# Fitting a minibinder to a DUF4097 protein

How do you get a grip on a surface made largely of serine and glycine? That is the problem posed by this site on a DUF4097 domain-containing protein from Emticicia. Its short loops offer hydroxyls and backbone groups that water can satisfy perfectly well, and around them lie tryptophans and charged side chains.

Here is the target: MKKLRLLFVTALSAISISYAQDKESPYFVKTYRSAEIQNVNVRTSGGSISVIGQEGSEARVEIYVKPNNWNGSSLSKSEIEERLREYELSVKKEGSTIYCVARRKNESGWNNWKKSLNISFKIYSPEKISTDLQTSGGGITLKDLTGNLSFSTSGGGLKLYNLGGNIKGRTSGGGIDITDSRDNIDVSTSGGGIDATNCKGDIRLVTSGGGLRLKRLNGMVKASTSGGGIRAEEIGGEFITSTSGGSIHLEDITASVKASTSGGGIHADIKSLGKYLSLSTSAGSITVRMPLDKGMNLDLDANRVRVPEIRNFNGRIEKDRVRGSVNGGGIPVTMDANSGSISIND

And here is our starting minibinder, 91 residues long: MIEIEPLEEGRLLAIAERDGQKLRVYYERLDGFLNFTVLIIEDGKQINVITIEMSKKGKIYGIYVKEDARDYVPKLDFELVKEIVREVLSV

The predicted pose of the binder on its target:
């Protein structure tokens, strides 16, 4: 029996017989030689998927089976096994790919959902791996992996830690948390927010309804939402960001920035200018702190534009418009606040 | 009453409110089945409560409760969910 509870290590005292041992014990465990594994393919119904990279000679698949937990009920092992007869459940290796499948065999009615099982997969794999993961309701967790990483859920969240290579993830209703990841990142949701921290490379972050919280990103960063706000700090490289309904708040920016919204305002604290700065809003105001000691070309339009005293300026300063060059020109700086004001401080 | 908005790649968002409960339901086709993700909107938060898997003929394969949403299941207007599903499938 391949149950991986280390009872001998943790059973040195009564505390090693933990309150969650039956719930935390895998239903099924299968192991493989790491050197033989290059891909993991998982399809499950309702449950979560975790893939955790590790060093060493063993790759391992753990299956966890839980009843729908809508009323707190627990089931005996024999009751779970009886319900499992309604499921196709398999773990097998074909070539260099581990295939995991959990699916209901036959259609049921609206009234049979109380007997459904959440079947989750926890996989310990080589760090260099490709994934193709799909669940319907569960979350997906990936940690310490480099490769071609593709994964999707419908209802669950994505929790992504220390990933590299080509990272493409999607959920419909859940949020996305990505940390310490690199290379090519393309993650999206429809309903949840996206939190991204300490990532580098080509980064695309998209939601429709949620907010974006971005910290310590470097490279080509494209981040958009429709309904949520955008908060970003410590962004370098290029940063293209937009929302329709929310406000944009930028702090400690060293990137070239293009930021736009329709319904909200823009607040930006630019630590140093990149190759361009472009800020626009339809209904809100723009407030910017930025250095004015470099060569730049200003093109500012709003109902009211307020700028500090600018040395070495050649152009026009009007109540609603500023156009001209600073220090002989160079970096294009464009701001439009169609129905609001622009305020620049140094 | 039930508003349906197209999303990317053939997905749909349905929004409905009844008796003070606002629901967002995401529809998509997955490998071999139709999927509905049901969220309650409460105090500006979205709470993912259930996922519904259906055959292409509209029969239920399964309904799965989000692991940390147990306390929200009794609150869910399940009849409104069924109405939303029928409306989305009629599109």
């Amino acid at each position: 029996m391949k149950k991986l509870r280390l009872l001998f290590v943790t059973a040195l005292s009564a505390i090693s017989i933990s309150y969650a041992q039956d719930k935390e014990s895998p239903y099924f465990v299968k192991t493989y030689r790491s050197a033989e594994i290059q891909n993991v393919n998982v399809r499950t119904s309702g449950g979560s998927i975790s893939v955790i990279g590790q060093e060493g000679s063993e790759a391992r698949v753990e299956i966890y089976v839980k009843p729908n937990n809508w009323n707190g009920s627990s089931l005996s092992k024999s009751e779970i096994e009886e319900r499992l007869r309604e499921y196709e459940l398999s773990v097998k290796k074909e070539g260099s790919t581990i295939y995991c499948v959990a699916r209901r065999k036959n259609e049921s009615g609206w009234n049979n959902w109380k007997k459904s099982l959440n079947i989750s997969f926890k996989i310990y794999s080589p760090e260099k791996i490709s994934t193709d993961l799909q669940t319907s309701g569960g979350g997906i967790t990936l940690k310490d992996l480099t490769g071609n990483l593709s994964f999707s859920t419908s209802g669950g969240g994505l929790k992504l830690y220390n990933l590299g290579g080509n990272i493409k993830g999607r959920t419909s209703g859940g949020g996305i948390d990505i940390t310490d990841s690199r290379d090519n990142i393309d993650v999206s949701t429809s309903g949840g927010g996206i939190d991204a921290t300490n990532c580098k490379g080509d980064i695309r972050l998209v939601t429709s309804g949620g907010g974006l919280r971005l910290k310590r990103l470097n490279g080509m960063v494209k981040a958009s939402t429709s309904g949520g706000g955008i908060r970003a700090e410590e962004i370098g490289g290029e940063f293209i960001t937009s929302t329709s309904g929310g406000s944009i708040h930028l702090e400690d920016i060293t990137a070239s920035v293009k930021a736009s919204t329709s319904g909200g305002g823009i607040h930006a604290d630019i630590k140093s200018l990149g190759k361009y700065l472009s800020l626009s809003t339809s209904a809100g105001s723009i407030t910017v702190r930025m250095p004015l000691d470099k060569g730049m070309n200003l093109d500012l339009d709003a109902n009211r534009v307020r700028v500090p005293e600018i040395r070495n300026f050649n152009g026009r300063i009007e109540k609603d418009r500023v156009r001209g060059s600073v220090n002989g020109g160079g970096i294009p700086v464009t701001m439009d606040a169609n129905s609001g004001s622009i305020s620049i401080n140094d | 009453m039930i508003e349906i908005e197209p999303l990317e790649e053939g997905r749909l968002l349905a929004i409905a409110e009844r008796d003070g409960q606002k629901l967002r339901v995401y529809y998509e086709r997955l490998d071999g089945f139709l999927n509905f993700t049901v969220l309650i909107i409460e105090d500006g938060k979205q709470i993912n409560v259930i996922t519904i898997e259906m055959s292409k003929k509209g029969k239920i394969y399964g309904i799965y409760v989000k692991e940390d949403a147990r306390d929200y299941v009794p609150k869910l207007d399940f009849e409104l969910v069924k109405e939303i599903v029928r409306e989305v499938l009629s599109v």

All the structures and binding outcomes we discuss are computed, expressing how good an interface is predicted to be, with no experiment behind them. Mutations are always in the binder, and each mutant is compared with its parent, the best design up to that point.

## 1. Leu39→Thr + Ile60→Val

Leu39→Thr + Ile60→Val is predicted to boost binding. Strand position 39 gives up only a glancing contact with target Gly173. In a binder loop, Val60 keeps isoleucine's packing against target Gly109 and Trp110 and extends the backbone hydrogen bonding from Ser108 to Gly109 as well. A smaller side chain may let the backbones pair more closely, though we cannot separate the mutations. Both are carried forward.

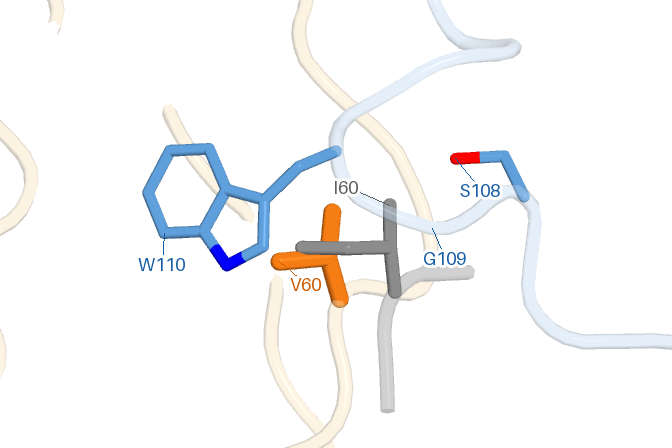
Ile60→Val, with the old side chain in gray, the new one in orange, and target Ser108, Gly109 and Trp110 in blue. The close-ups each come from a single predicted structure, whose polar contacts are dashed; some don't hold up in repeat predictions, and the text doesn't count them.

## 2. Tyr26→Gln + Tyr64→Leu

With Tyr26→Gln + Tyr64→Leu, the mutant is predicted to bind far more weakly. Gln26 hydrogen-bonds to target Ser172 and Ser190 but no longer covers Gly191. Leu64 retains target Gly46 while losing Ser45 and Ser116. Flat rings on these strands may cover small residues better than either replacement can. We keep the parent.

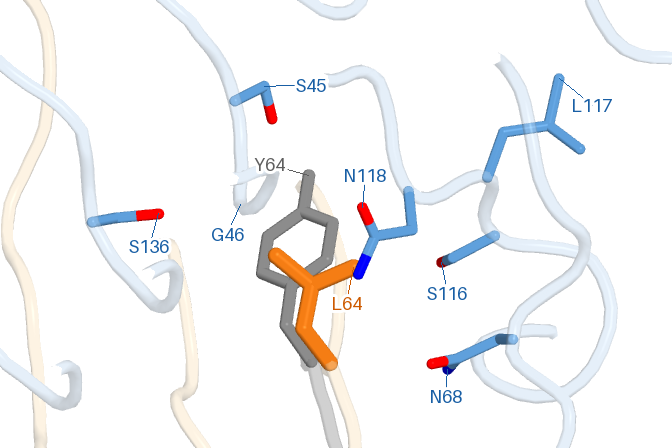
Tyr64→Leu beside target Ser45, Gly46 and Ser116.

## 3. Tyr61→Ile

Tyr61→Ile is predicted to be neutral. This strand residue shifts its packing from target Asn106 and Glu107 to Arg104, while its backbone still bonds to Arg104 and Ser108. Perhaps the main chain matters more here than the ring. Tyrosine stays.

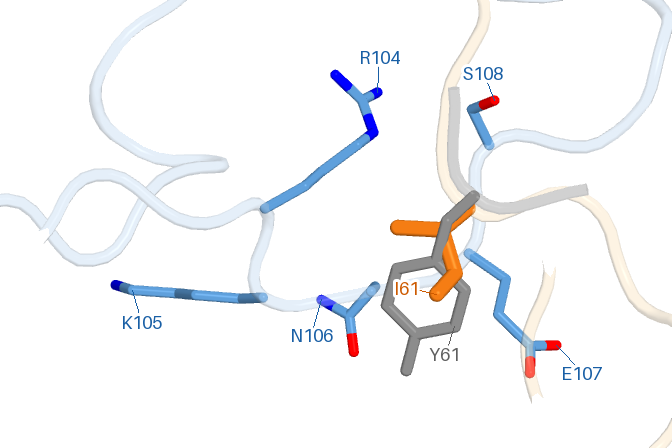
Tyr61→Ile alongside target Arg104 through Ser108.

## 4. Ile52→Glu + Glu53→Lys + Tyr64→Arg

Ile52→Glu + Glu53→Lys + Tyr64→Arg is computed to be highly unfavorable. In the parent's strands, Ile52 rests on target Trp110, Glu53 hydrogen-bonds to target Ser45 and Ser136, and Tyr64 covers target Ser45 and Gly46. The mutant cannot be placed reliably, so its contacts are unknown. Adding charge at packing positions and reversing it at a hydrogen-bond acceptor are plausible causes. The parent stands.

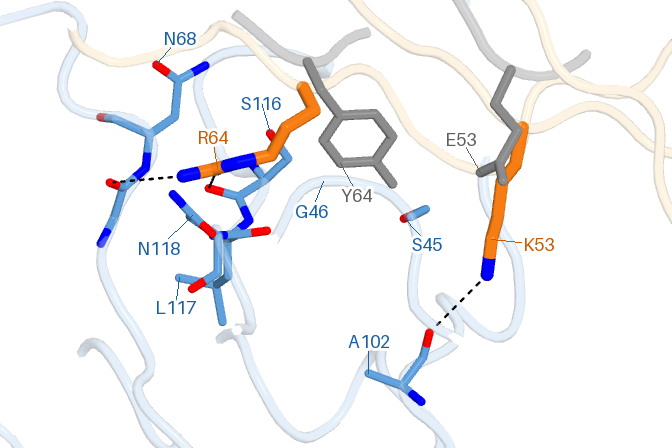
Tyr64→Arg and Glu53→Lys with target Ser45, Gly46 and Ser116.

## 5. Glu9→Asp + Arg11→Val + Ile63→Phe

The combination Glu9→Asp + Arg11→Val + Ile63→Phe is predicted to diminish binding. Val11 removes a positive charge near target Arg170, but the shorter Asp9 loses the loop's salt bridge to that arginine. Phe63 meets target Trp110 and Trp113 as isoleucine does, while binder Phe78 loses Trp113, possibly through crowding. Any of these could contribute, and none is kept.

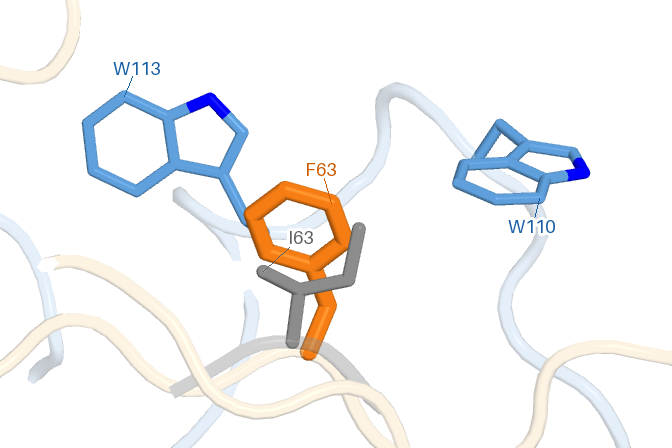
Ile63→Phe next to target Trp110 and Trp113.

## 6. Arg70→Pro

Arg70→Pro leaves predicted binding about the same. Arginine, in the binder's first helix, lies along target Asn69 through Gly72, whereas proline touches only Trp70. The wider contact apparently adds little. We continue with the parent.

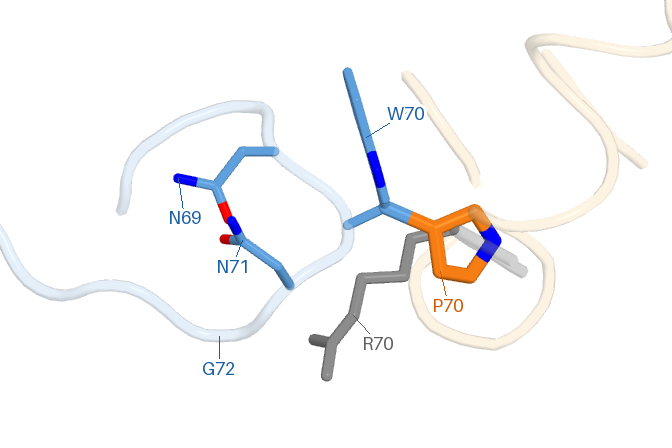
Arg70→Pro by target Asn69 through Gly72.

## 7. Thr51→His + Ser55→Lys + Val60→Asn

By the model, Thr51→His + Ser55→Lys + Val60→Asn is much less likely to bind. His51 gains a hydrogen bond to the backbone of target Ser136, and loop position 55 has no lasting partner either way. Asn60, however, loses the backbone pairing with target Ser108 and Gly109 and the packing on Trp110. A polar amide may suit that spot poorly, although it is not tested alone. We discard the set.

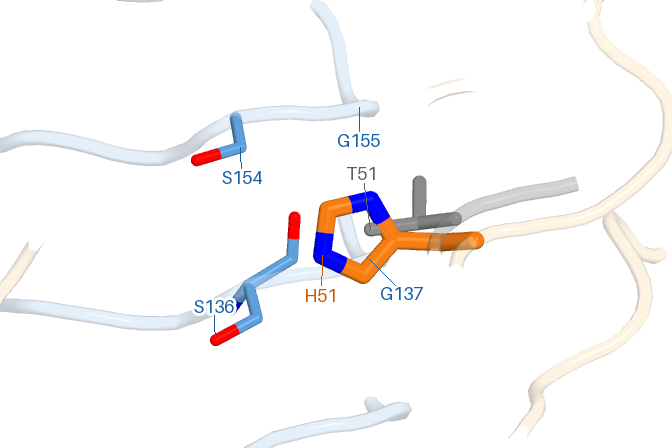
Thr51→His near target Ser136, Gly137 and Ser154.

## 8. Arg11→His

Arg11→His is predicted to be beneficial. On the binder's second strand, arginine holds a positive charge close to target Arg170. Histidine, mostly uncharged, instead hydrogen-bonds to Arg170 and nestles against it. That exchange seems to outweigh the loss of binder Glu9's salt bridge. This mutant becomes the parent.

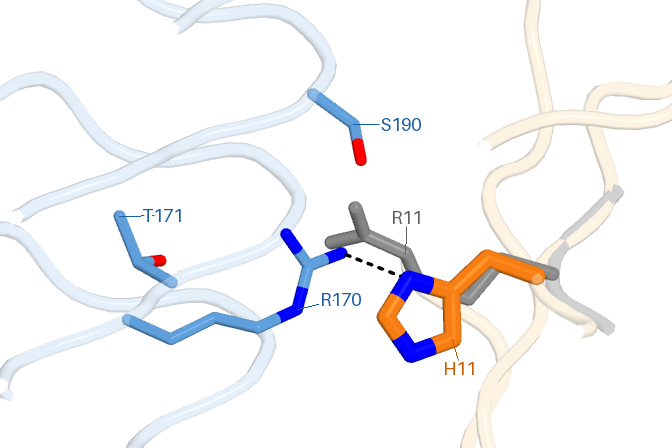
Arg11→His with target Arg170, Thr171 and Ser190.

## 9. Tyr64→Phe

Tyr64→Phe is predicted to be strongly deleterious. Only a hydroxyl is removed, and the ring still covers target Ser45 and Gly46, even adding Ser116. Distant contacts shift, with binder His11 no longer packing against target Arg170. We see no hydrogen bond from the tyrosine hydroxyl to the target, so the local contacts do not explain the penalty. Tyr64 stays.

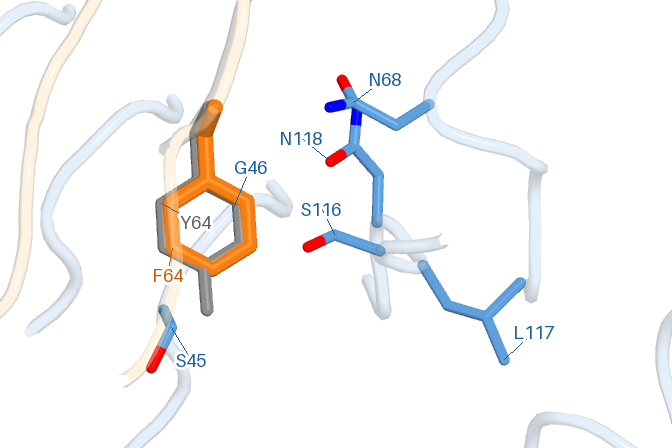
Tyr64→Phe beside target Ser45, Gly46 and Ser116.

## 10. Val60→Ile + Lys66→Tyr

Val60→Ile + Lys66→Tyr is predicted to diminish binding sharply. In its loop, Tyr66 settles on target Gly137 and hydrogen-bonds to the backbone of Gly155, which lysine only grazes. But Ile60 loses the backbone bond to target Gly109, and binder Glu28 loses its salt bridge to target Arg170. This fits a preference for valine at 60 without proving it. Neither mutation is kept.

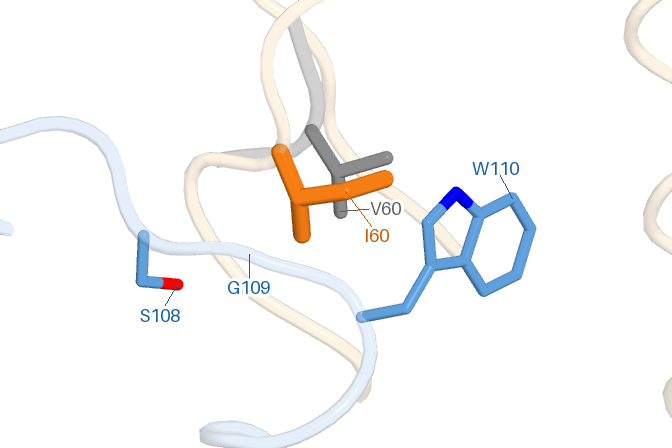
Val60→Ile against target Ser108, Gly109 and Trp110.

## 11. His11→Arg + Glu28→Met + Arg70→Pro

His11→Arg + Glu28→Met + Arg70→Pro is computed to be favorable. On the binder's third strand, Glu28 hydrogen-bonds to target Ser154 and Ser172 and pairs with Arg170; methionine instead lies across Ser154, Thr171 and Ser172. Binder Arg11 again faces a like charge, but now bonds to target Ser188 and the Thr171 backbone, and binder Glu9 regains its salt bridge. Pro70 largely lets go of the target's Trp70 loop.

Notice that a gain can include undoing an earlier gain. Methionine may avoid the cost of stripping water from a carboxylate, but no mutant isolates it. All three mutations go forward.

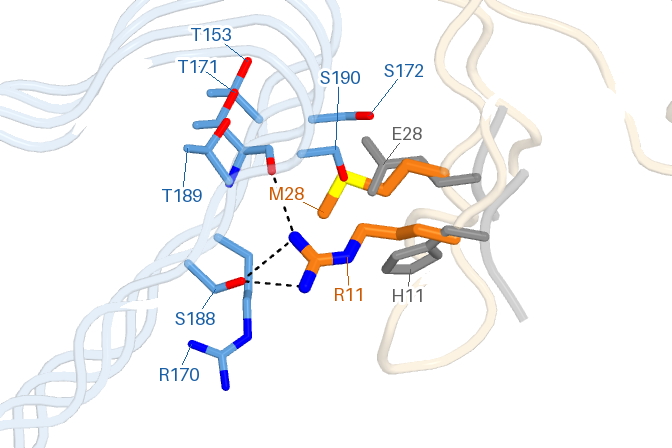
Glu28→Met and His11→Arg with target Arg170, Thr171, Ser172 and Ser188.

## 12. Phe36→Thr + Ile52→Val

For Phe36→Thr + Ile52→Val, the predicted effect is neutral. Strand position 36 only brushes target Ser154 with either side chain, and Val52 still reaches target Trp110, so isoleucine's extra carbon appears dispensable. The parent is unchanged.

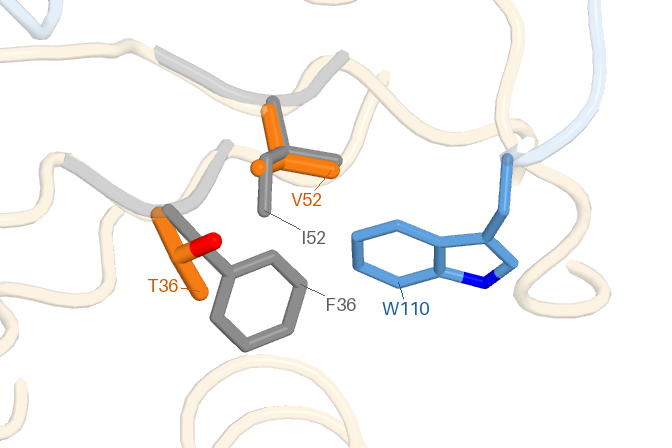
Ile52→Val and Phe36→Thr with target Trp110.

## 13. Glu8→Lys + Arg11→Pro + Tyr27→Phe

The Glu8→Lys + Arg11→Pro + Tyr27→Phe mutant is predicted to bind more weakly. Lys8 forfeits a salt bridge to target Arg204, and binder Glu9 switches to that arginine from Arg170. Pro11 touches target Ser190 but loses the bonds to Thr171 and Ser188; lacking an amide hydrogen, it may also strain its strand. Position 27 hardly meets the target either way. We cannot apportion the loss, and we keep the parent.

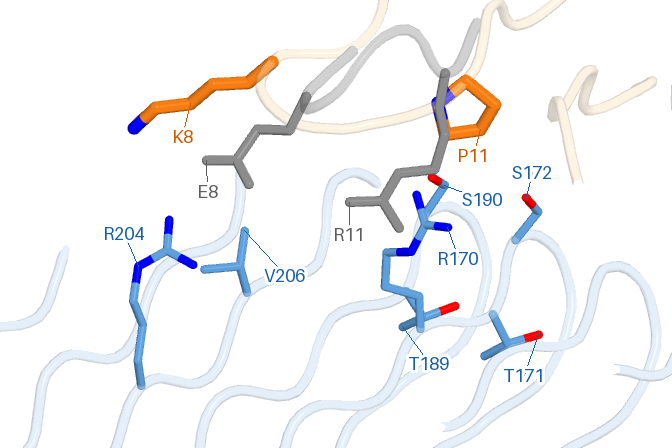
Arg11→Pro and Glu8→Lys near target Arg170, Ser190 and Arg204.

## 14. Asp31→Glu + Asn48→Ser

Asp31→Glu + Asn48→Ser is about as likely to bind as its parent, by the model. Either acid at loop position 31 forms a salt bridge with target Arg43 and a backbone bond to Gln134. The shorter Ser48 drops a hydrogen bond to target Gly173, with no evident net cost. Neither is adopted.

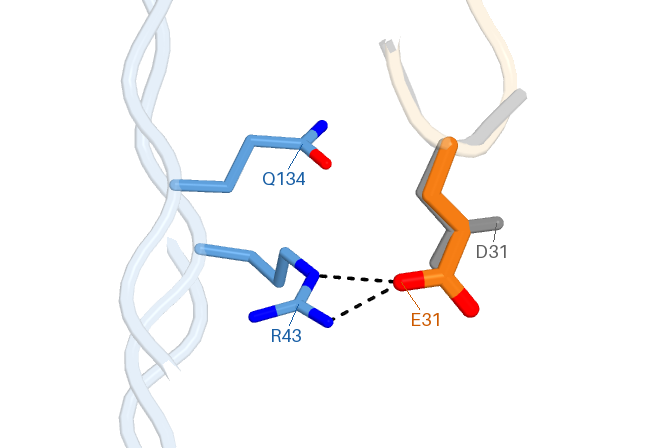
Asp31→Glu with target Arg43 and Gln134.

## 15. Lys66→Arg

Lys66→Arg is predicted to make little difference. Lysine skims target Gly155, and arginine passes loosely by Asn69, Gly137, Gly155 and Gly156. With the same charge and no firm contact, there is probably little to gain or lose. Lysine remains.

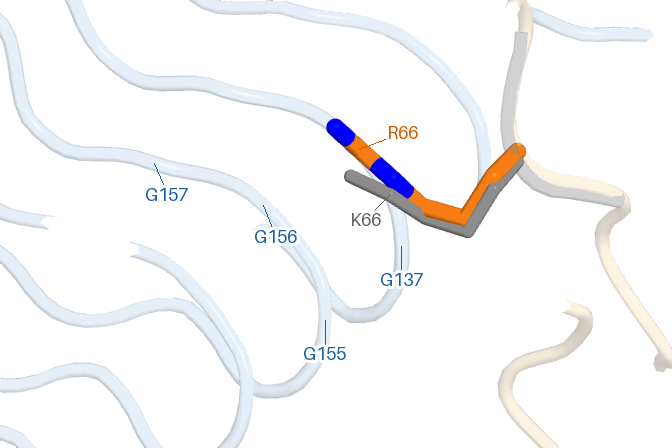
Lys66→Arg near target Gly137, Gly155 and Gly156.

## What this target asks of a binder

The best design is mutant 11: MIEIEPLEEGRLLAIAERDGQKLRVYYMRLDGFLNFTVTIIEDGKQINVITIEMSKKGKVYGIYVKEDAPDYVPKLDFELVKEIVREVLSV

It differs from the start by Glu28→Met + Leu39→Thr + Ile60→Val + Arg70→Pro. It is predicted to bind far more tightly than the start, with a confidently modelled interface.

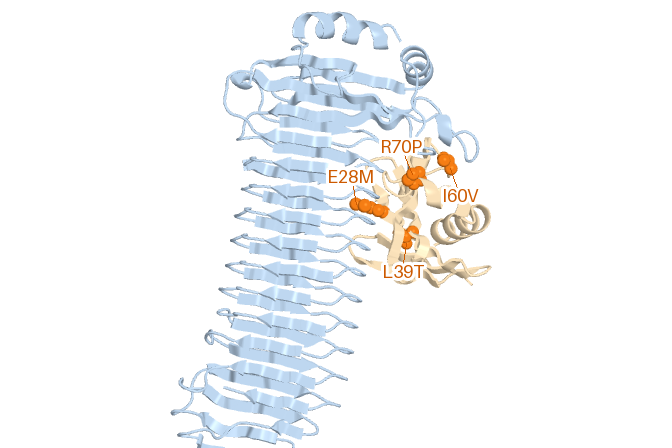
The whole final complex, with the target in pale blue, the binder in pale orange, and side chains that differ from the start as orange spheres.

So how do we grip this surface? The predictions favor a sheet laid across the serine and glycine loops, with binder Tyr26, Met28 and Tyr64 providing cover and Asn35, Thr37 and Glu53 supplying hydrogen bonds. Tyrosine at 64 is the clearest preference, since even phenylalanine is computed to be costly.

They also favor backbone hydrogen bonds from binder positions 60, 61, 63 and 65, and branched nonpolar side chains at 52, 60, 63 and 65 against the target's tryptophans. Acids at binder positions 8, 9 and 31 meet target Arg204, Arg170 and Arg43, respectively. Binder position 11 appears to suit a hydrogen-bonding side chain, histidine or arginine depending on its neighbors, while 61 and 70 tolerate the substantial changes tried there.

What should we avoid? Beyond replacing Tyr64, the warnings come from combined mutations and are less certain. The predictions lean against a polar or larger residue at binder position 60, losing the ring at 26, adding or reversing charge at 52 and 53, proline or valine at 11, and shortening or reversing the acids that reach for the target's arginines.